Interviewer: The target is a bacterial response regulator receiver protein: MEKKSILIIDDDPLTCTVIKNHLRNSMYTSTCLRKGTTASELLFRTPDDFSLIFLDRVLPDIDSSALLKSLKTHPTLRAIPVIMITANAEKSEKINAFQNGIYDLLMKPLDKKLLLLVIKRALEDSRNLVLC

The starting binder is a nanobody, with both chains numbered sequentially as shown: QVQLQESGGGLVQAGGSLRLSCAASGTTASFYLMGWYRQAPGKQREWVAGIFSTGTTAYADFVKGRFTISRDNAKNTVFLQMNSLKPEDTAVYYCNRRDLNTGRPNEPWGKGTQVTVSS

In silico complex, binder last:
């Protein structure tokens, strides 16, 4: 049975703890990184290692939109669904997320059932795009 | 593969309402990230509304609360309820899913459904 590996990019250790707790006993594994530059380096070095990315809107070292743009220009990384995590889902954030290739937008605090549902749907859509 | 069919357009007086439907056939997975677009004569196609897999919705600024996007997962159908219609809403309306790789709507586009709002 193949486990799906999830990358979490968020500088708040509470977010990482919450997500890892929600994924406990699931078929998913996860890695947390607190800096966008570290995440970018890992993703570009090992572009096949992760099947899904959680990306916090606010990162301490780089603009998360710039990171997203760099992923979407890469031939392998662009296919990885990116789910944005935010404390506040203002109208402009929803518009930007929908139009800029964010698969979905999750509001903190992260609900377990919604988190698992979004992961399942994102991975299903990613697999269907490959099969086409 | 997903096939999409728009319907529900028509002629309506200003201030009136229409409900557009977008029926999807094929795989349900590609149905989760759907949007409505419109193209008026001589203008570029523009985004109107979108709905995420979680049901979170987003709307273009010009909508100003007049339109509502919704989804019926059991029927694989997305709707656009349009209220308080204005002559400037006259356009061909299209539904489409977003390409995961590019973040843009899939090509080719469907035929769309004509909405005409008389003054």
């Amino acid at each position: 049975m193949e486990k799906k590996s999830i990358l979490i990019i968020d500088d708040d250790p509470l977010t990482c703890t919450v997500i890892k707790n929600h994924l406990r006993n699931s078929m998913y594994t996860s890695t947390c990184l607190r800096k966008g530059t570290t995440a970018s380096e890992l993703l570009f070095r090992t572009p096949d290692d992760f099947s899904l990315i959680f990306l916090d809107r606010v990162l301490p070292d780089i603009d998360s939109s710039a990171l997203l743009k760099s992923l979407k220009t890469h031939p392998t990384l662009r296919a990885i669904p990116v789910i944005m995590i935010t404390a506040n889902a203002e109208k402009s954030e929803k518009i930007n997320a929908f139009q800029n290739g964010i698969y979905d937008l999750l509001m903190k605090p992260l609900d377990k059932k919604l988190l698992l549902l979004v992961i399942k749907r994102a991975l299903e859509d990613s697999r269907n795009l490959v099969l086409c | 593969q997903v096939q999409l069919q728009e319907s529900g357009g028509g002629l309506v007086q200003a201030g009136g309402s229409l409900r557009l439907s977008c029926a999807a056939s094929g795989t349900t997975a590609s149905f989760y990230l759907m949007g409505w677009y419109r193209q008026a004569p001589g203008k570029q196609r523009e985004w109107v509304a979108g709905i995420f897999s979680t049901g979170t919705t987003a709307y273009a600024d010009f909508v100003k609360g007049r339109f509502t996007i919704s989804r019926d997962n059991a029927k694989n159908t997305v709707f656009l309820q349009m209220n308080s219609l204005k002559p400037e809403d006259t356009a061909v309306y299209y539904c489409n899913r977003r390409d995961l790789n590019t973040g843009r709507p899939n090509e080719p586009w469907g035929k769309g459904t004509q909405v005409t709002v008389s003054s």

Designer: Every structure and outcome here is computed, not measured in an experiment.

Interviewer: What does Y32T/N101I do?

Designer: Binder Tyr32 rests against target Arg121, while binder Asn101 only grazes the target. Predicted affinity is about the same, so the starting design stays as the template. Thr32 now meets target Tyr103, and Ile101 meets target Arg78 and Leu129, perhaps an even trade.

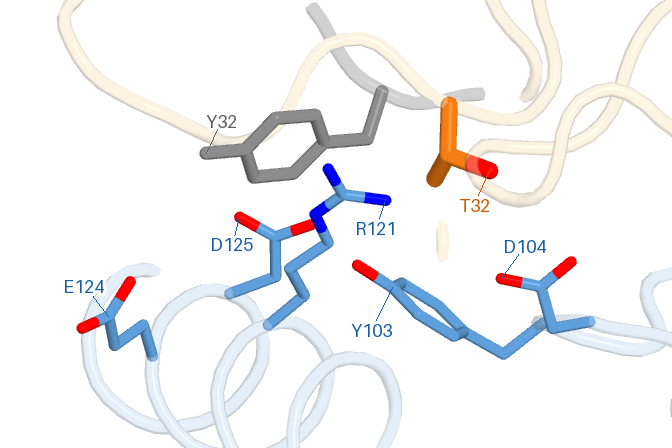
Y32T near target Tyr103 and Arg121, with the old side chain gray, the new one orange and target residues blue. These views use one predicted model apiece and draw its polar contacts as dashes; the text counts only contacts that most of the models share.

Interviewer: What about T54I/L100A?

Designer: In CDR2, Thr54 hydrogen-bonds to target Asp104 and touches Leu114 and Val118. In CDR3, Leu100 contacts target Pro81, Tyr103, Ser126 and Leu129, with a backbone bond to Lys72. Predicted affinity rises sharply, and this variant becomes the template. Ile54 gives up the side-chain hydrogen bond, keeps the backbone one and reaches target Leu117, so it probably suits that hydrophobic patch better. Ala100 touches only target Tyr103, but binder Asn101 takes over the bond to target Lys72, and binder Tyr32 gains one to target Glu124. Either mutation could be responsible.

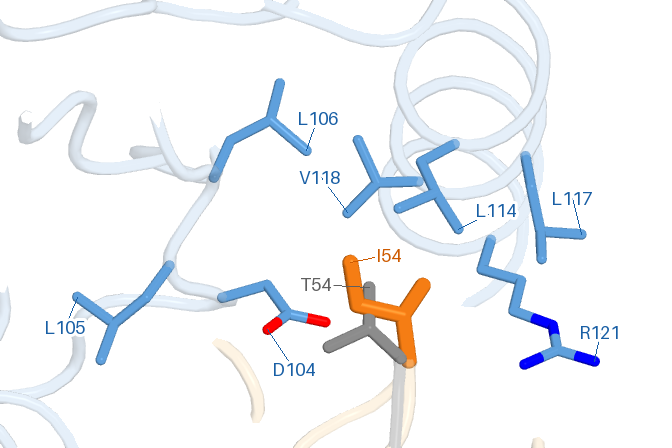
T54I beside target Asp104, Leu114, Leu117 and Val118.

Interviewer: How does Y32E/I54M fare?

Designer: Tyr32 engages target Arg121 and Glu124, and Ile54 sits on the hydrophobic patch. The variant is expected to be a much weaker binder. It has no reliable pose to interpret, though glutamate might be repelled by target Glu124, and flexible methionine might fit less snugly.

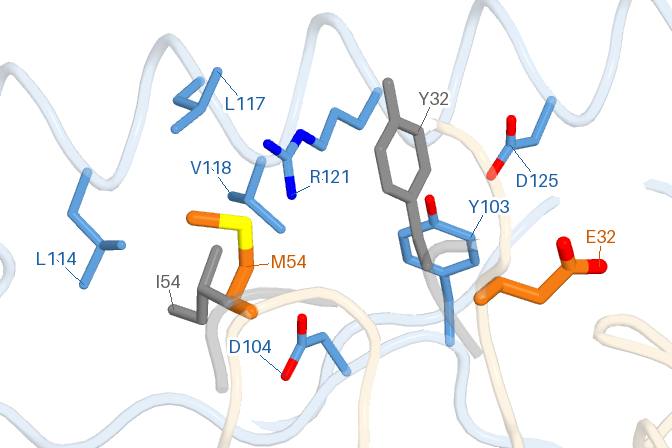
Y32E/I54M with target Leu114, Leu117, Arg121 and Asp125.

Interviewer: And S53F/R97K?

Designer: Ser53 touches target Tyr103, bonds through its backbone to Asp104 and Arg121, and adds a side-chain hydrogen bond to Asp104. Arg97 just brushes target Asp125. Predicted binding is far weaker. Phe53 takes target Leu117 and Val118 away from binder Ile54, and Lys97 finds no lasting contact. The ring seems to compete with its neighbour while sacrificing the serine's hydroxyl.

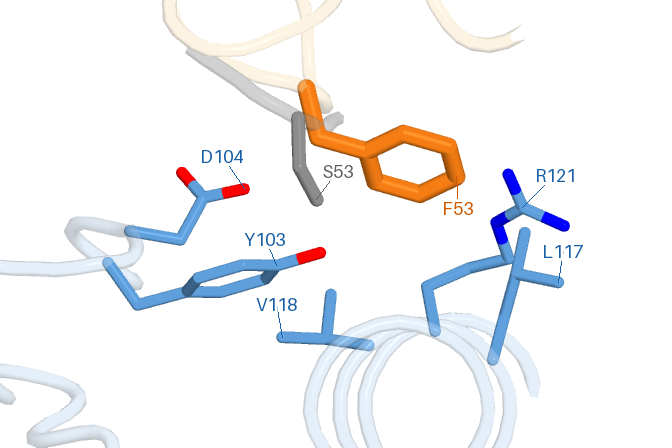
S53F among target Asp104, Leu117, Val118 and Arg121.

Interviewer: What happens with smaller side chains, in S53A/I54V?

Designer: Ser53 offers its hydroxyl to target Asp104, and Ile54 extends to target Leu117. Predicted affinity falls steeply. Both of those contacts disappear, although the backbone bonds survive. This suggests that the backbone pairing needs support from at least one of these side chains.

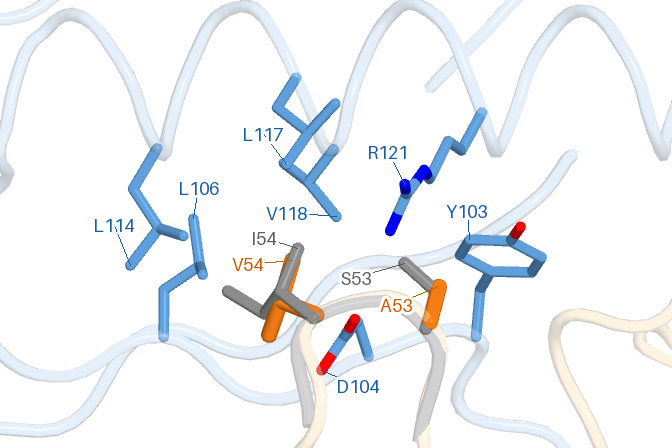
S53A/I54V near target Asp104, Leu114 and Leu117.

Interviewer: Where does Y32R/R98N lead?

Designer: Tyr32 lies against target Arg121 and bonds to Glu124. Binder Arg98 leans on target Phe98 and hydrogen-bonds to the backbone of target Phe98 and Ile102. There is a large decrease in predicted affinity. Arg32 touches target Asp125 and Asn98 still meets target Phe98, but neither keeps its hydrogen bonds, and binder Ser30 loses one to target Asp125. Asparagine is probably too short to span the gap that arginine bridges.

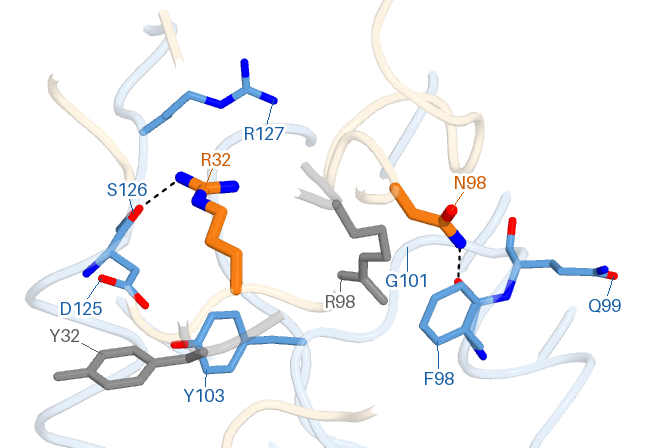
Y32R/R98N with target Phe98, Tyr103 and Asp125.

Interviewer: What comes of S53W/A100K?

Designer: Ser53 is bonded to target Asp104 and Arg121, and Ala100 touches target Tyr103. Predicted binding is much weaker. Trp53 lies on target Leu117, Val118 and Arg121 with none of the serine's hydrogen bonds, while Lys100 reaches target Leu129 and bonds through its backbone to Lys72. As with phenylalanine, added bulk at 53 apparently cannot replace the polar contacts.

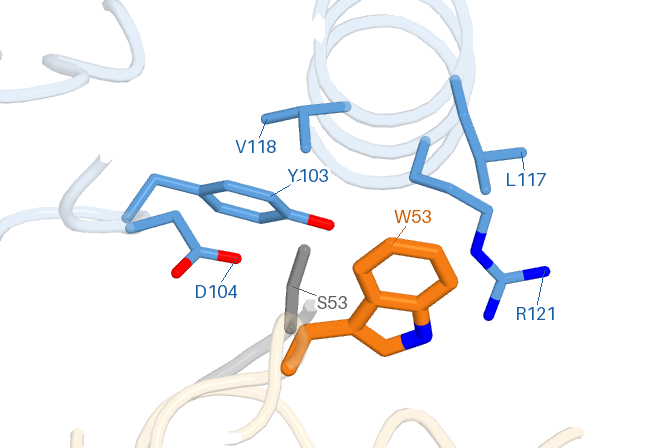
S53W beside target Asp104, Leu117, Val118 and Arg121.

Interviewer: How about F52Y/T102S?

Designer: Phe52 nestles among target Ala97, Phe98, Tyr103, Asp104 and Leu105, whereas Thr102 hardly meets the target. Predicted affinity decreases greatly. Tyr52 bonds to the backbone of target Lys94, the binder shifts, and its Ser30 and Tyr32 lose their hydrogen bonds. Ser102 stays peripheral. The added hydroxyl may pull the ring from its seat in finding a partner.

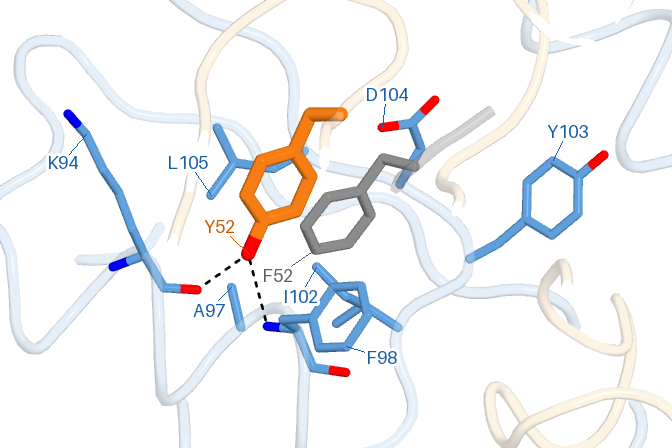
F52Y among target Lys94, Ala97, Phe98 and Tyr103.

Interviewer: What is the effect of L33I/R98L?

Designer: Leu33 touches target Tyr103, and binder Arg98 holds the target backbone. This variant is expected to be a far weaker binder. Ile33 contacts both target Phe98 and Tyr103. Leu98 also touches target Phe98, but its side chain cannot hydrogen-bond. That loss, shared with R98N, is a plausible cause.

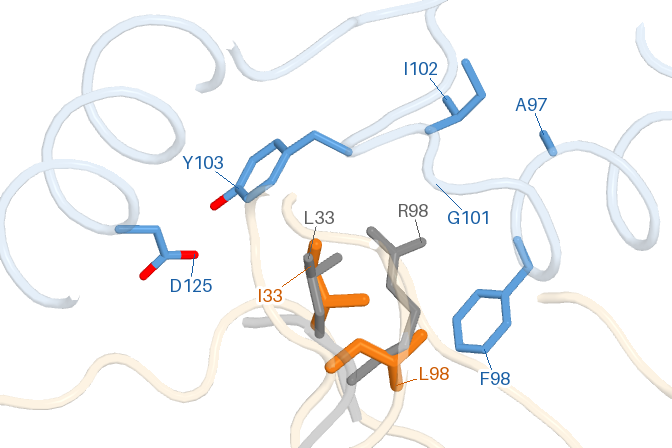
L33I/R98L near target Phe98, Ile102 and Tyr103.

Interviewer: And F52V/Y59D?

Designer: Phe52 occupies its site by target Phe98 and Tyr103, and Tyr59 skims target Lys91 and Ile95. Predicted affinity falls a long way. No dependable pose emerges, so it is only a guess that valine leaves the ring's space underfilled.

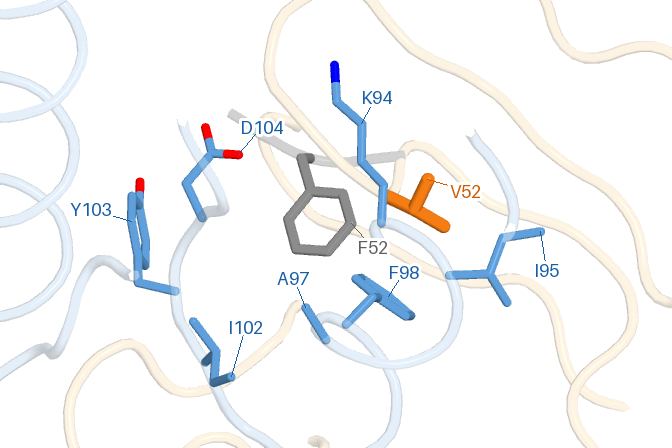
F52V with target Ala97, Phe98 and Tyr103.

Interviewer: What does L33I/Y59H give?

Designer: Leu33 rests on target Tyr103, and Tyr59 lies at the fringe, by target Lys91 and Ile95. Predicted binding is stronger, and both mutations join the template. Ile33 again adds target Phe98, while His59 remains marginal. The extra packing is the likelier explanation, although neither mutation is tested alone. It also points to R98L as the problem in the earlier pairing.

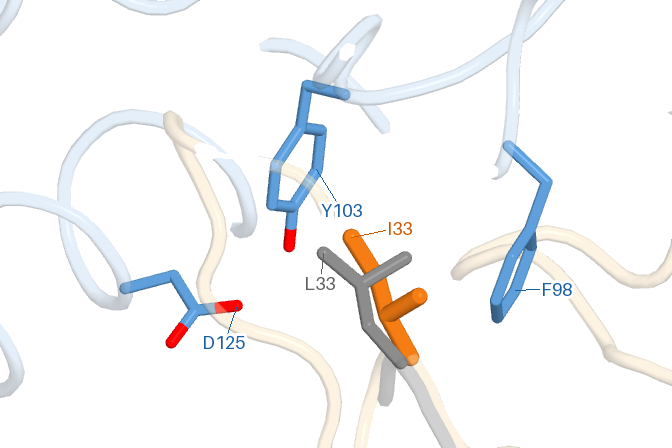
L33I beside target Phe98 and Tyr103.

Interviewer: How does G50M/D99W compare with that template?

Designer: Gly50 scarcely reaches target Phe98, and Asp99 only brushes target Leu129. Predicted affinity is far lower. There is no trustworthy pose to explain why, but lightly contacting positions may still lack room for large side chains.

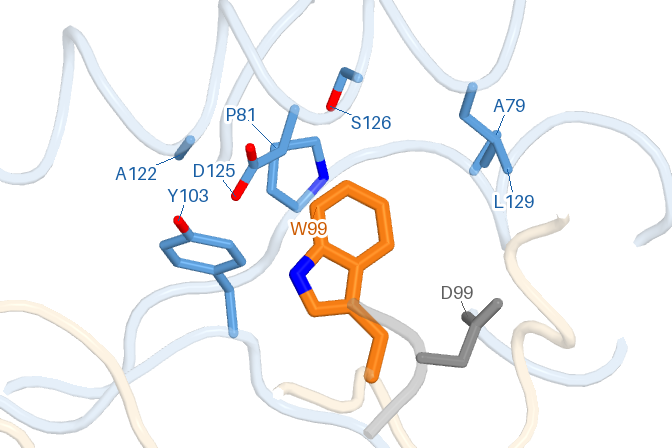
D99W near target Tyr103, Ser126 and Leu129.

Interviewer: What about A29V/N101L?

Designer: Ala29 grazes target Asn128. In this template, Asn101 bonds to target Lys72 and to the backbone of Ala79, which it also lies against. Predicted binding weakens greatly, and the pose is uncertain. Leucine cannot make the side-chain bond to target Ala79. That bond is absent from the starting design, which may be why N101I is tolerated there.

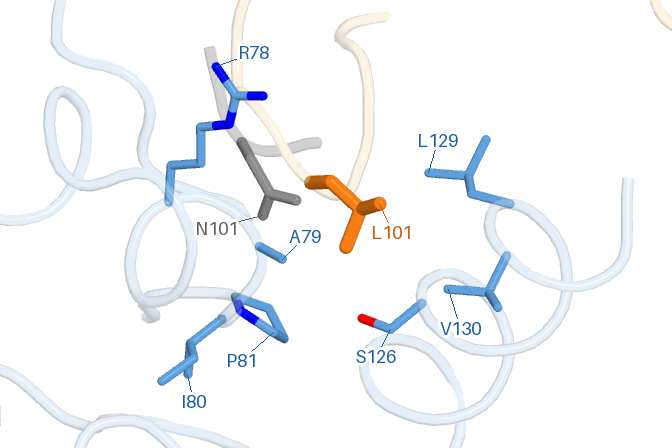
N101L with target Arg78, Ala79 and Leu129.

Interviewer: What happens with G50H/F52Y?

Designer: Gly50 is barely within reach of target Phe98, which binder Phe52 presses against. A much weaker binder is expected. The model cannot place it reliably, but histidine could crowd this spot, and tyrosine may again unsettle the ring.

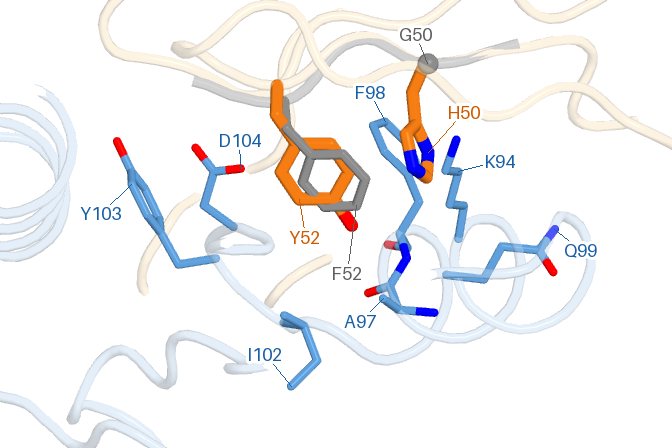
G50H/F52Y laid onto the template's pose, near target Phe98 and Tyr103.

Interviewer: And G50E/A100N?

Designer: Gly50 borders target Phe98, and Ala100 now touches target Tyr103, Asp125 and Leu129. Predicted affinity drops sharply, so the template is kept. Without a credible pose the cause is unclear, though a charge confined beside target Phe98 could be costly.

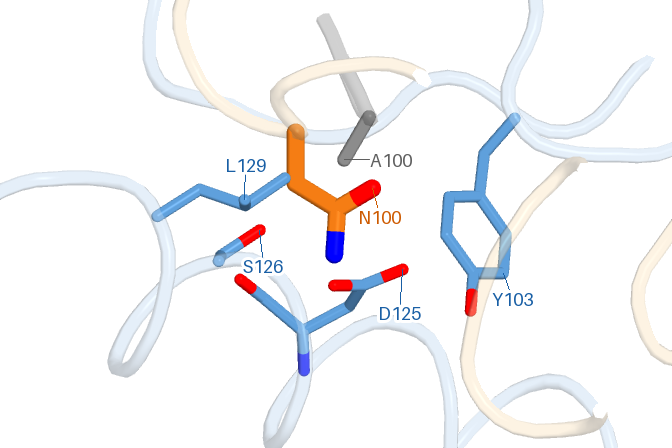
A100N laid onto the template's pose, beside target Tyr103, Asp125 and Leu129.

Interviewer: Which design is best overall?

Designer: The one carrying L33I/T54I/Y59H/L100A, expected to be a far stronger binder than the start, with a confidently predicted interface: QVQLQESGGGLVQAGGSLRLSCAASGTTASFYIMGWYRQAPGKQREWVAGIFSIGTTAHADFVKGRFTISRDNAKNTVFLQMNSLKPEDTAVYYCNRRDANTGRPNEPWGKGTQVTVSS

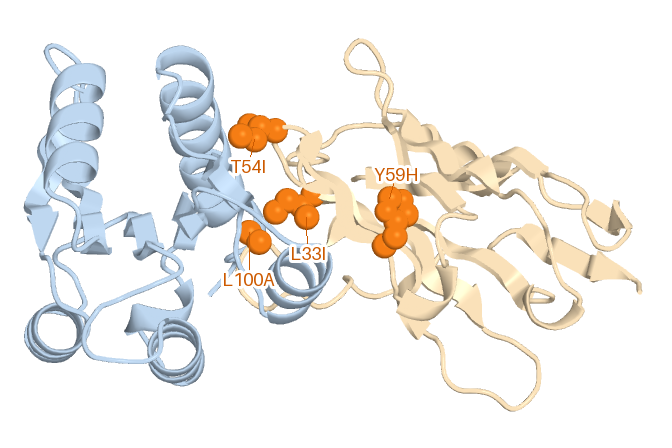
The final complex, with the target pale blue, the binder pale orange and the mutated side chains as orange spheres.

Interviewer: What does this target want from a binder?

Designer: The predictions favor a closely fitted CDR2: phenylalanine at 52 against target Phe98 and Tyr103, a small serine at 53 bonding to target Asp104, and isoleucine at 54 covering target Leu114, Leu117 and Val118. Binder Ile33 and Trp47 extend the hydrophobic packing around target Phe98.

Around that core, they favor keeping the polar links: Arg98 and Asn101 to the target backbone, Tyr32 to target Glu124, Ser30 and Arg97 to target Asp125, and Asp61 to target Lys91. Small residues appear to suit binder positions 50 and 100.

They argue against large rings at 53, tyrosine or valine at 52, shortening Ile54, enlarging Gly50 and removing the hydrogen bonds of Arg98. Because the mutations come in pairs, each preference for a single position remains an inference.